# Reading substitutions in a minibinder against an HTH Mu-type domain-containing protein

The target is a bacterial HTH Mu-type domain-containing protein.

Target sequence: MPDIPCTHVTVTPLVVRPRDMDADRNVNNAVYFEYFHQSRLEHLARLGLWNPRSPQDDNVFALAENTCRYLARSFYGDVLSIWTATHAVGQSSFQLIYRVWRQNDDALIAASHSVQVWLDGSNRPTALPPHVRERLTASLCTDLPNMPSRE

Starting binder sequence: SAAIFEALARGVRRLARRLHSPEDRRHNMERHLALARLESDGSEEDERNIEELKRVAREAQEEAER

Every structure and every effect on binding here is a computer prediction about the interface, not a measurement.

## Trial 1: His20Lys

Would swapping the starting design for the His20Lys variant improve predicted binding? Yes, by a wide margin.

In the binder's loop, His20 hydrogen-bonds to the backbone of target Ile4 and rests on Pro5. Lysine bonds to the Pro5 backbone instead and lies along both Pro5 and Cys6. Its flexible chain may follow this target loop better than a ring can, although binder Ser21 loses a hydrogen bond. His20Lys is carried forward.

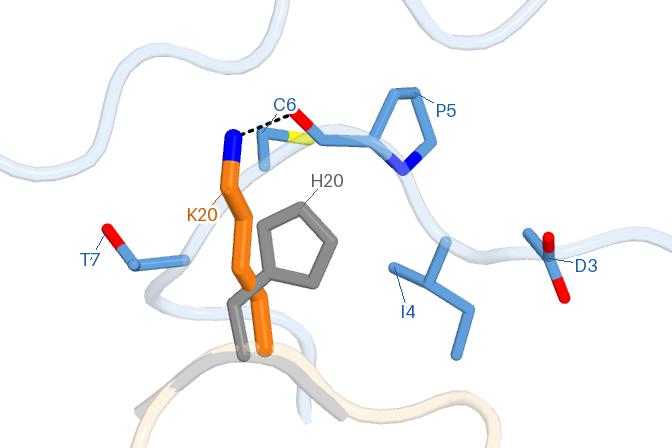
His20Lys beside target Ile4, Pro5 and Cys6, with the old side chain gray, the new one orange and target residues blue. Each close-up shows one of several predicted models, with close polar atoms joined by dashes; the description keeps to bonds found in a majority of the models.

## Trial 2: Asp24Ser

Is the Asp24Ser variant predicted to bind worse than the best design so far? Yes, worse.

Asp24, in the binder's second helix, forms a salt bridge with target Arg46 and hydrogen-bonds to the backbone of His8 and Val9. Serine manages only a hydrogen bond to Arg46. Binder Glu23 takes over the salt bridge, but that apparently cannot replace a carboxylate holding both parts of the target. Asp24 stays.

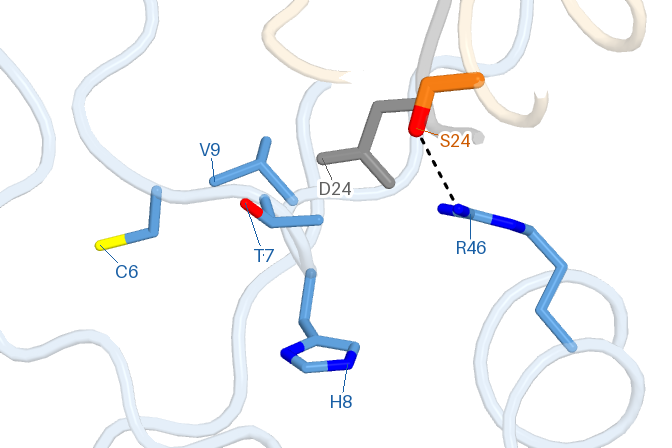
Asp24Ser with target His8, Val9 and Arg46.

## Trial 3: His32Lys

What is the expected outcome of His32Lys? Probably much weaker binding.

His32, in the binder's second helix, sits against target Pro13 and hydrogen-bonds to Gln103. With lysine, the binder cannot be placed reliably, so its contacts are unknown. A compact polar ring may suit this spot better than a long charged chain, and histidine is kept.

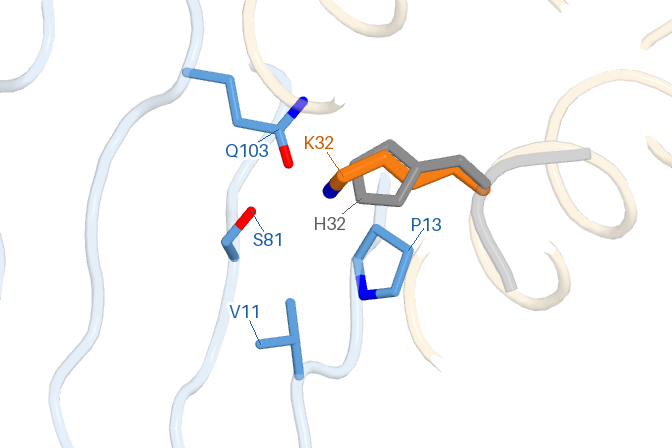
His32Lys laid onto the earlier design's pose, near target Pro13 and Gln103.

## Trial 4: Gly11Thr

Up, down or flat: where does predicted binding go after Gly11Thr? Down.

Gly11, in the binder's first helix, only grazes target Gln103. Threonine leans on that glutamine and hydrogen-bonds to it, but the backbone of binder Ala7 loses its own bond there, and binder Arg10 leaves target Asn104. The added side chain seems to unsettle its neighbours, so glycine remains.

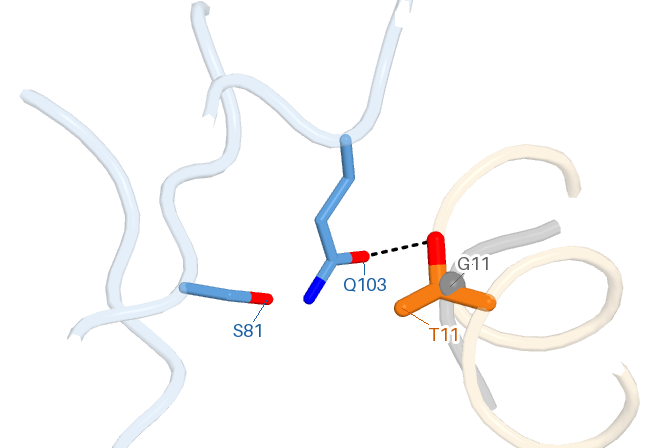
Gly11Thr beside target Ser81 and Gln103.

## Trial 5: Leu8Trp

Compared with the best design so far, does Leu8Trp improve modelled binding? No, it declines sharply.

Leu8, in the binder's first helix, lightly brushes target Val79 and Gln103. Tryptophan presses against Val15 and Val79, while binder Leu35 and Glu39 both lose contact with Val15. The large ring probably crowds the second helix off this hydrophobic patch. The substitution is dropped.

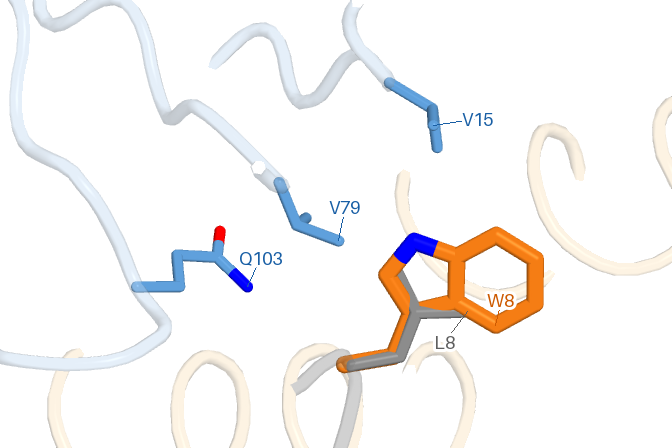
Leu8Trp with target Val15, Val79 and Gln103.

## Trial 6: Leu8Ala

Would switching to the Leu8Ala variant improve binding? No, the prediction is a large setback.

Trimming the same leucine leaves no dependable model of the complex. Its slight contact with target Val79 and Gln103 hardly explains so large a loss, though it may help support the binder's fold. With both a larger and a smaller residue faring poorly, Leu8 stays.

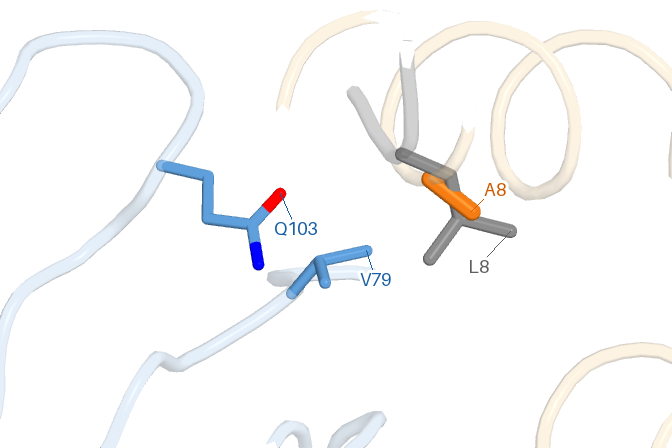
Leu8Ala near target Val79 and Gln103.

## Trial 7: Arg18Gly

Is the Arg18Gly variant a weaker binder than the best design so far? Yes, it is predicted to be weaker.

Arg18 ends the binder's first helix, stretching along target Met1 through Ile4 and hydrogen-bonding to the Met1 backbone. Glycine retains only the bond between its own backbone and that of target Ile4. Binder Lys20 and Asp24 lose hydrogen bonds too, suggesting that arginine steadies the surrounding interface. It is retained.

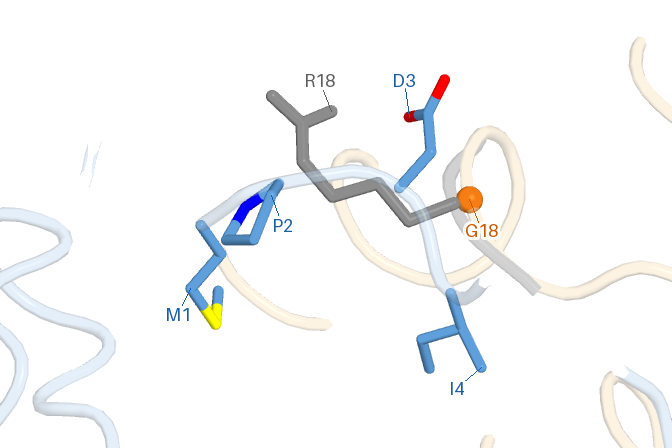
Arg18Gly alongside target Met1, Pro2, Asp3 and Ile4.

## Trial 8: Glu23Trp

What is Glu23Trp expected to do to binding? Probably leave it about the same.

Glu23, in the binder's second helix, scarcely reaches target Arg46. Tryptophan lies against His8 and Arg46, and its backbone hydrogen-bonds to the arginine. Nearby, binder Ser21 gains a bond to the target backbone while Lys20 loses one. Gains and losses may cancel, and the substitution is not carried forward.

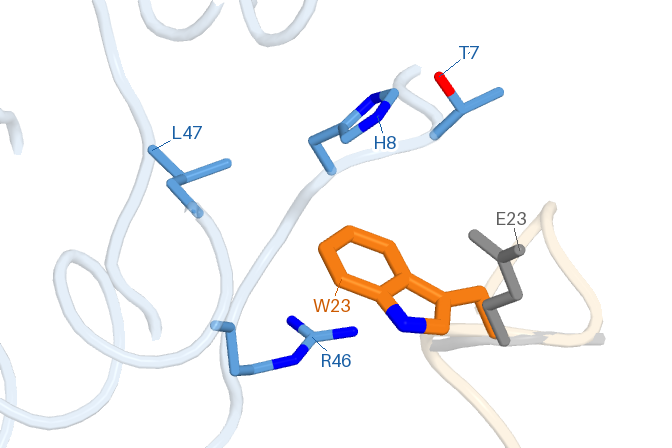
Glu23Trp with target Thr7, His8, Arg46 and Leu47.

## Trial 9: Leu19Glu

Does computed binding go up, go down or stay flat after Leu19Glu? Far down.

Leu19, in the binder's loop, nestles against target Ile4 and Val11. Glutamate keeps only the isoleucine contact, and binder Lys20, Ser21 and Asp24 also give up interactions. Placing a charge against hydrophobic side chains is the likely cost, so leucine stays.

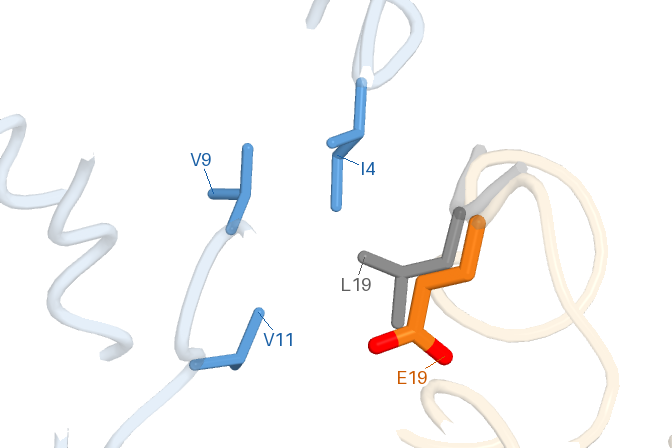
Leu19Glu among target Ile4, Val9 and Val11.

## Trial 10: Leu15Asn

Does the Leu15Asn version bind better than the best design so far? No, predicted binding falls steeply.

From the binder's first helix, Leu15 meets a hydrophobic cluster of target Met1, Val11 and Trp83. Asparagine merely skims Val11 and Ser81. Its polar amide appears to be a poor replacement for hydrocarbon on this surface, and the variant is set aside.

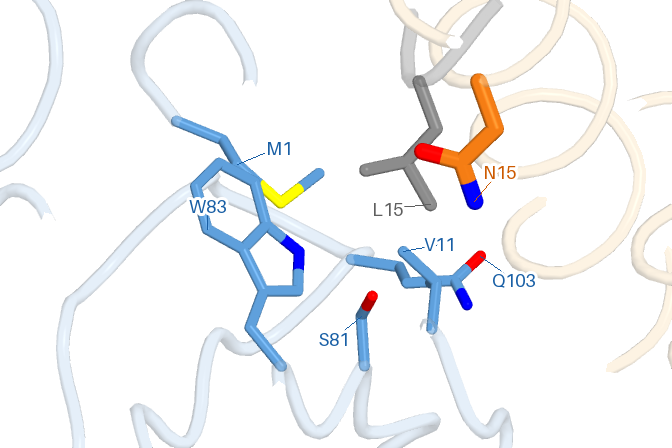
Leu15Asn with target Met1, Val11, Ser81 and Trp83.

## Trial 11: Asp24Lys

Would replacing the best design so far with the Asp24Lys variant help? No, it is a major setback for predicted binding.

No trustworthy bound arrangement emerges. Binder Asp24 pairs with target Arg46 and bonds to the backbone of His8 and Val9, whereas lysine would bring a like charge toward the arginine and lack the accepting oxygens. Together with the serine result, this argues for keeping aspartate.

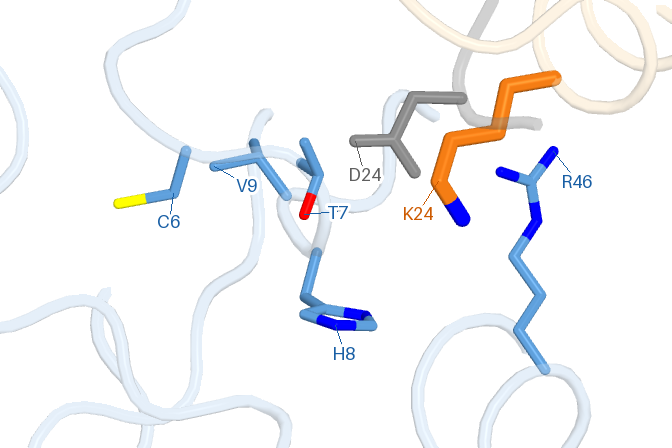
Asp24Lys near target His8, Val9 and Arg46.

## Trial 12: Leu15Arg

Is the Leu15Arg variant expected to bind worse than the best design so far? Yes, far worse.

Its position on the target is too uncertain to read contacts from. Binder Leu15 normally covers target Met1, Val11 and Trp83, where a bulky charged group would presumably be hard to bury. As with asparagine, the result points to a need for a nonpolar side chain. Leucine remains.

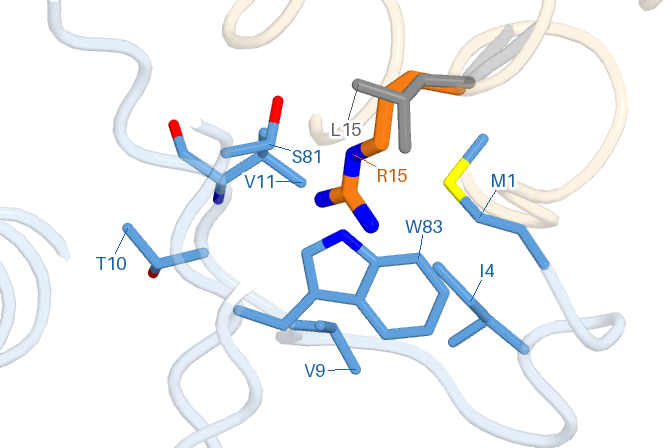
Leu15Arg laid onto the earlier design's pose, with target Met1, Val11 and Trp83.

## Trial 13: Arg18Leu

What binding outcome is expected from Arg18Leu? Probably diminished binding.

Leucine still touches target Met1 and Ile4, preserves the backbone pairing and adds contact with Trp83. However, it gives up arginine's hydrogen bond to Met1 and its reach across Pro2 and Asp3. Hydrophobic contact alone seems insufficient at this end of the target, so binder Arg18 stays.

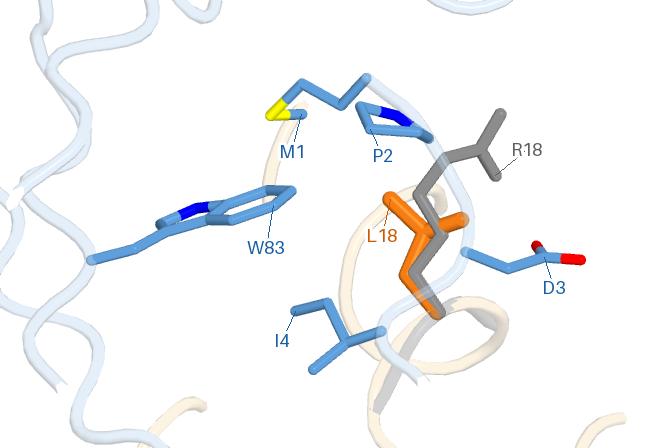
Arg18Leu beside target Met1 through Ile4 and Trp83.

## Trial 14: Gly11Asn

Up, down or flat: what is the binding prediction for Gly11Asn? Down, by a lot.

Unlike glycine, asparagine hydrogen-bonds to target Ser81 and makes full contact with Gln103. Meanwhile, binder His32 loses its bond to Gln103, and binder Arg10 loses its salt bridge with target Asp106. Filling this space again appears to cost more than it adds, and the substitution is discarded.

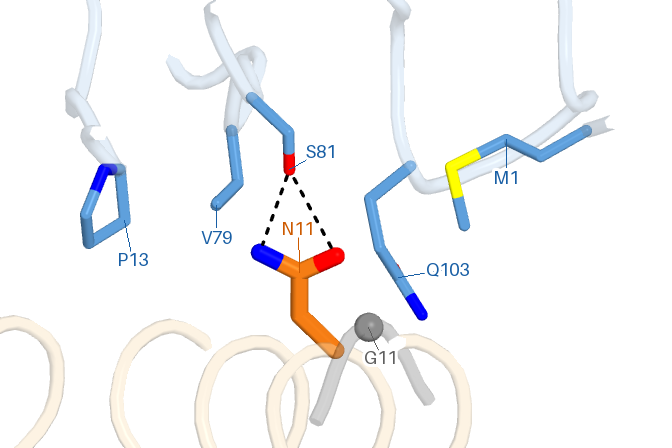
Gly11Asn with target Pro13, Ser81 and Gln103.

## Trial 15: Gly11Leu

Set against the best design so far, does Gly11Leu improve computed binding? No, it declines greatly.

Leucine reaches target Met1, Ser81 and Gln103, but binder Ala7 and Arg10 both lose hydrogen bonds to Gln103. Polar and nonpolar replacements alike do worse, which suggests that bulk is the problem. Glycine probably lets the first helix lie close to the target, and it is kept.

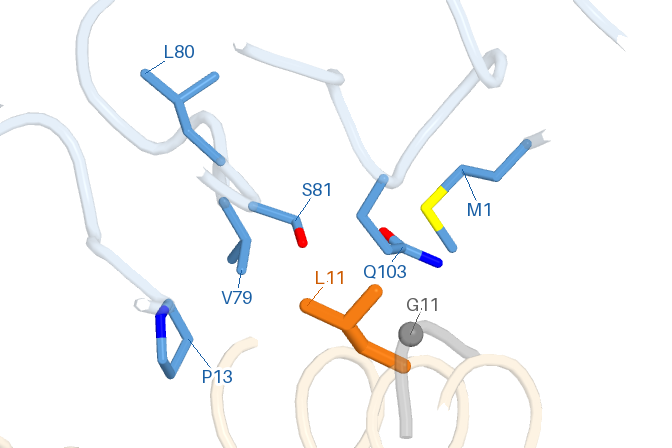
Gly11Leu among target Met1, Val79, Ser81 and Gln103.

## Trial 16: Arg18Glu

Would adopting Arg18Glu improve the design's predicted binding? No, it would be a severe setback.

Glutamate still touches target Ile4, but loses arginine's hydrogen bonds and puts a negative charge close to target Asp3. Binder Arg14 also loses its salt bridge with target Asp106. Repulsion from Asp3 could explain why glutamate does more harm than glycine or leucine here. Arginine stays.

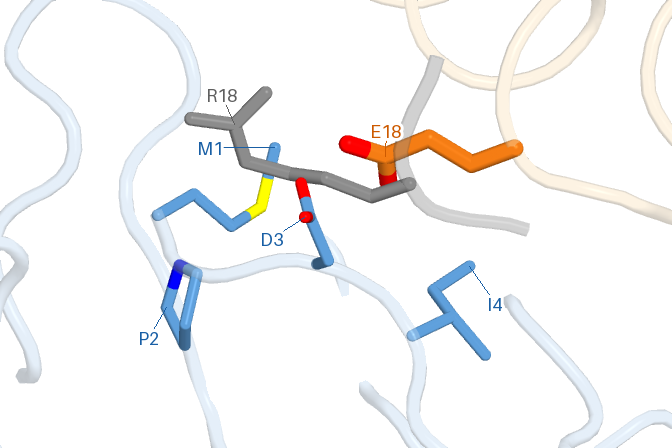
Arg18Glu alongside target Met1, Pro2, Asp3 and Ile4.

## Trial 17: Asn28Met

Is the Asn28Met variant predicted to bind worse than the best design so far? No, it is better.

Asn28, in the binder's second helix, rests on target Val11, and methionine keeps the same partner. Binder His32 also settles against target Gln103. A flexible nonpolar chain plausibly matches valine better than an amide does, joining binder Leu15 and Leu19 around it. Asn28Met is carried forward alongside His20Lys.

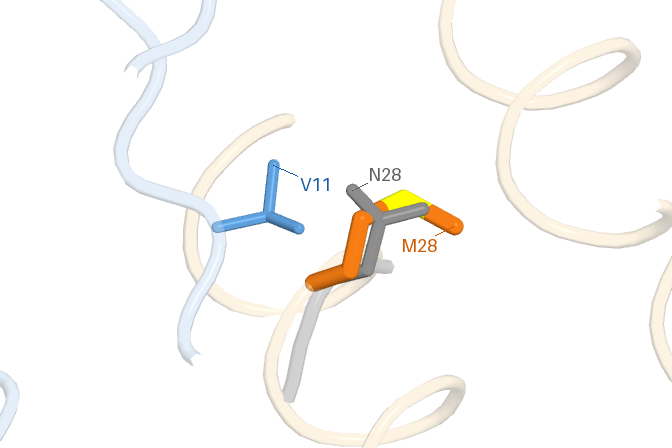
Asn28Met next to target Val11.

## Trial 18: Ser21Gln

What is the expected effect of Ser21Gln? Probably greatly diminished binding.

Ser21, in the binder's loop, touches target Thr7, and so does glutamine. Elsewhere, binder Leu15 loses contact with target Met1. These small differences do not explain the size of the drop. Serine is retained.

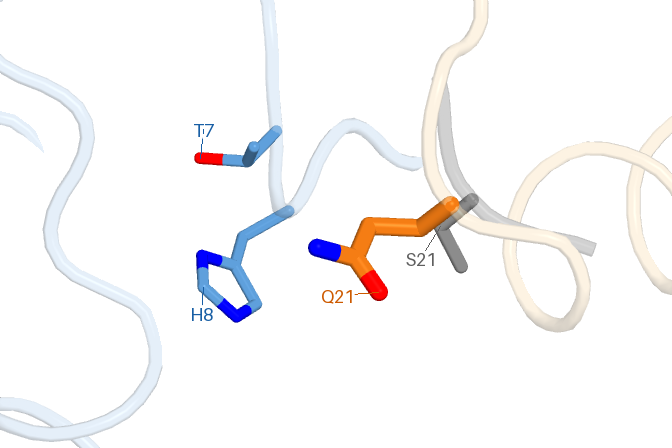
Ser21Gln beside target Thr7 and His8.

## Trial 19: His32Trp

Is modelled binding up, down or flat after His32Trp? Down.

Tryptophan preserves histidine's contacts with target Pro13 and Gln103, including the hydrogen bond, and spreads onto Val11, Thr12 and Ser81. Yet the backbone of binder Ala7 loses its bond to Gln103. The larger ring may disturb the close fit around that glutamine, so histidine stays.

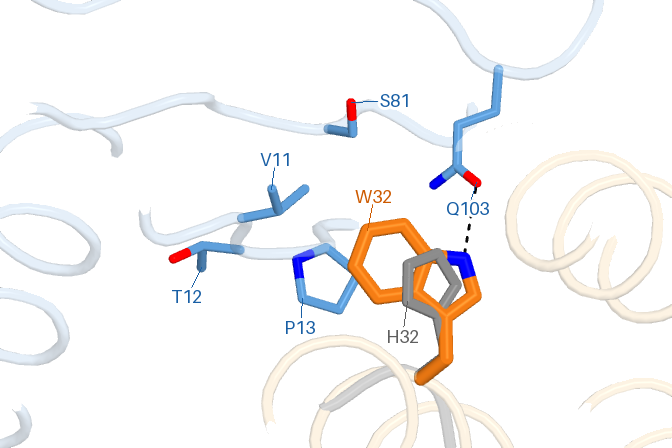
His32Trp with target Val11, Thr12, Pro13, Ser81 and Gln103.

## The resulting design

The best design overall combines His20Lys/Asn28Met. It is predicted to bind far better than the starting design, and its interface is modelled with confidence.

Final binder sequence: SAAIFEALARGVRRLARRLKSPEDRRHMMERHLALARLESDGSEEDERNIEELKRVAREAQEEAER

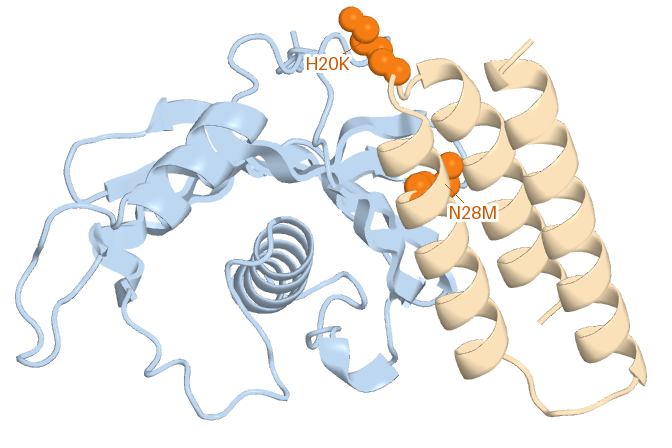
The whole final complex, with the target pale blue, the binder pale orange and the His20Lys/Asn28Met side chains as orange spheres.

## What this target wants from a binder

The predictions favor nonpolar side chains around target Val11, supplied by binder Leu15, Leu19 and Met28. Along the target's N-terminal loop, they favor long, positively charged residues: binder Arg18, which pairs with target Asp3 in the final model, and binder Lys20, which follows target Ile4 through Cys6.

They also favor aspartate at binder position 24, linking target Arg46 with the His8 and Val9 backbone, and a compact histidine at position 32, against target Pro13 and Gln103. Further salt bridges join binder Arg10 and Arg14 to target Asp106, and binder Arg31 to target Glu42, though no trial changes those residues.

On the binder, the predictions discourage polar or charged replacements for Leu15, a negative charge at position 19 and charge reversal at 18 or 24. They prefer glycine at 11, a medium-sized leucine at 8 and a small serine at 21. Extra bulk near target Gln103 or Val15 is best avoided, since the new contacts it makes come with the loss of existing ones.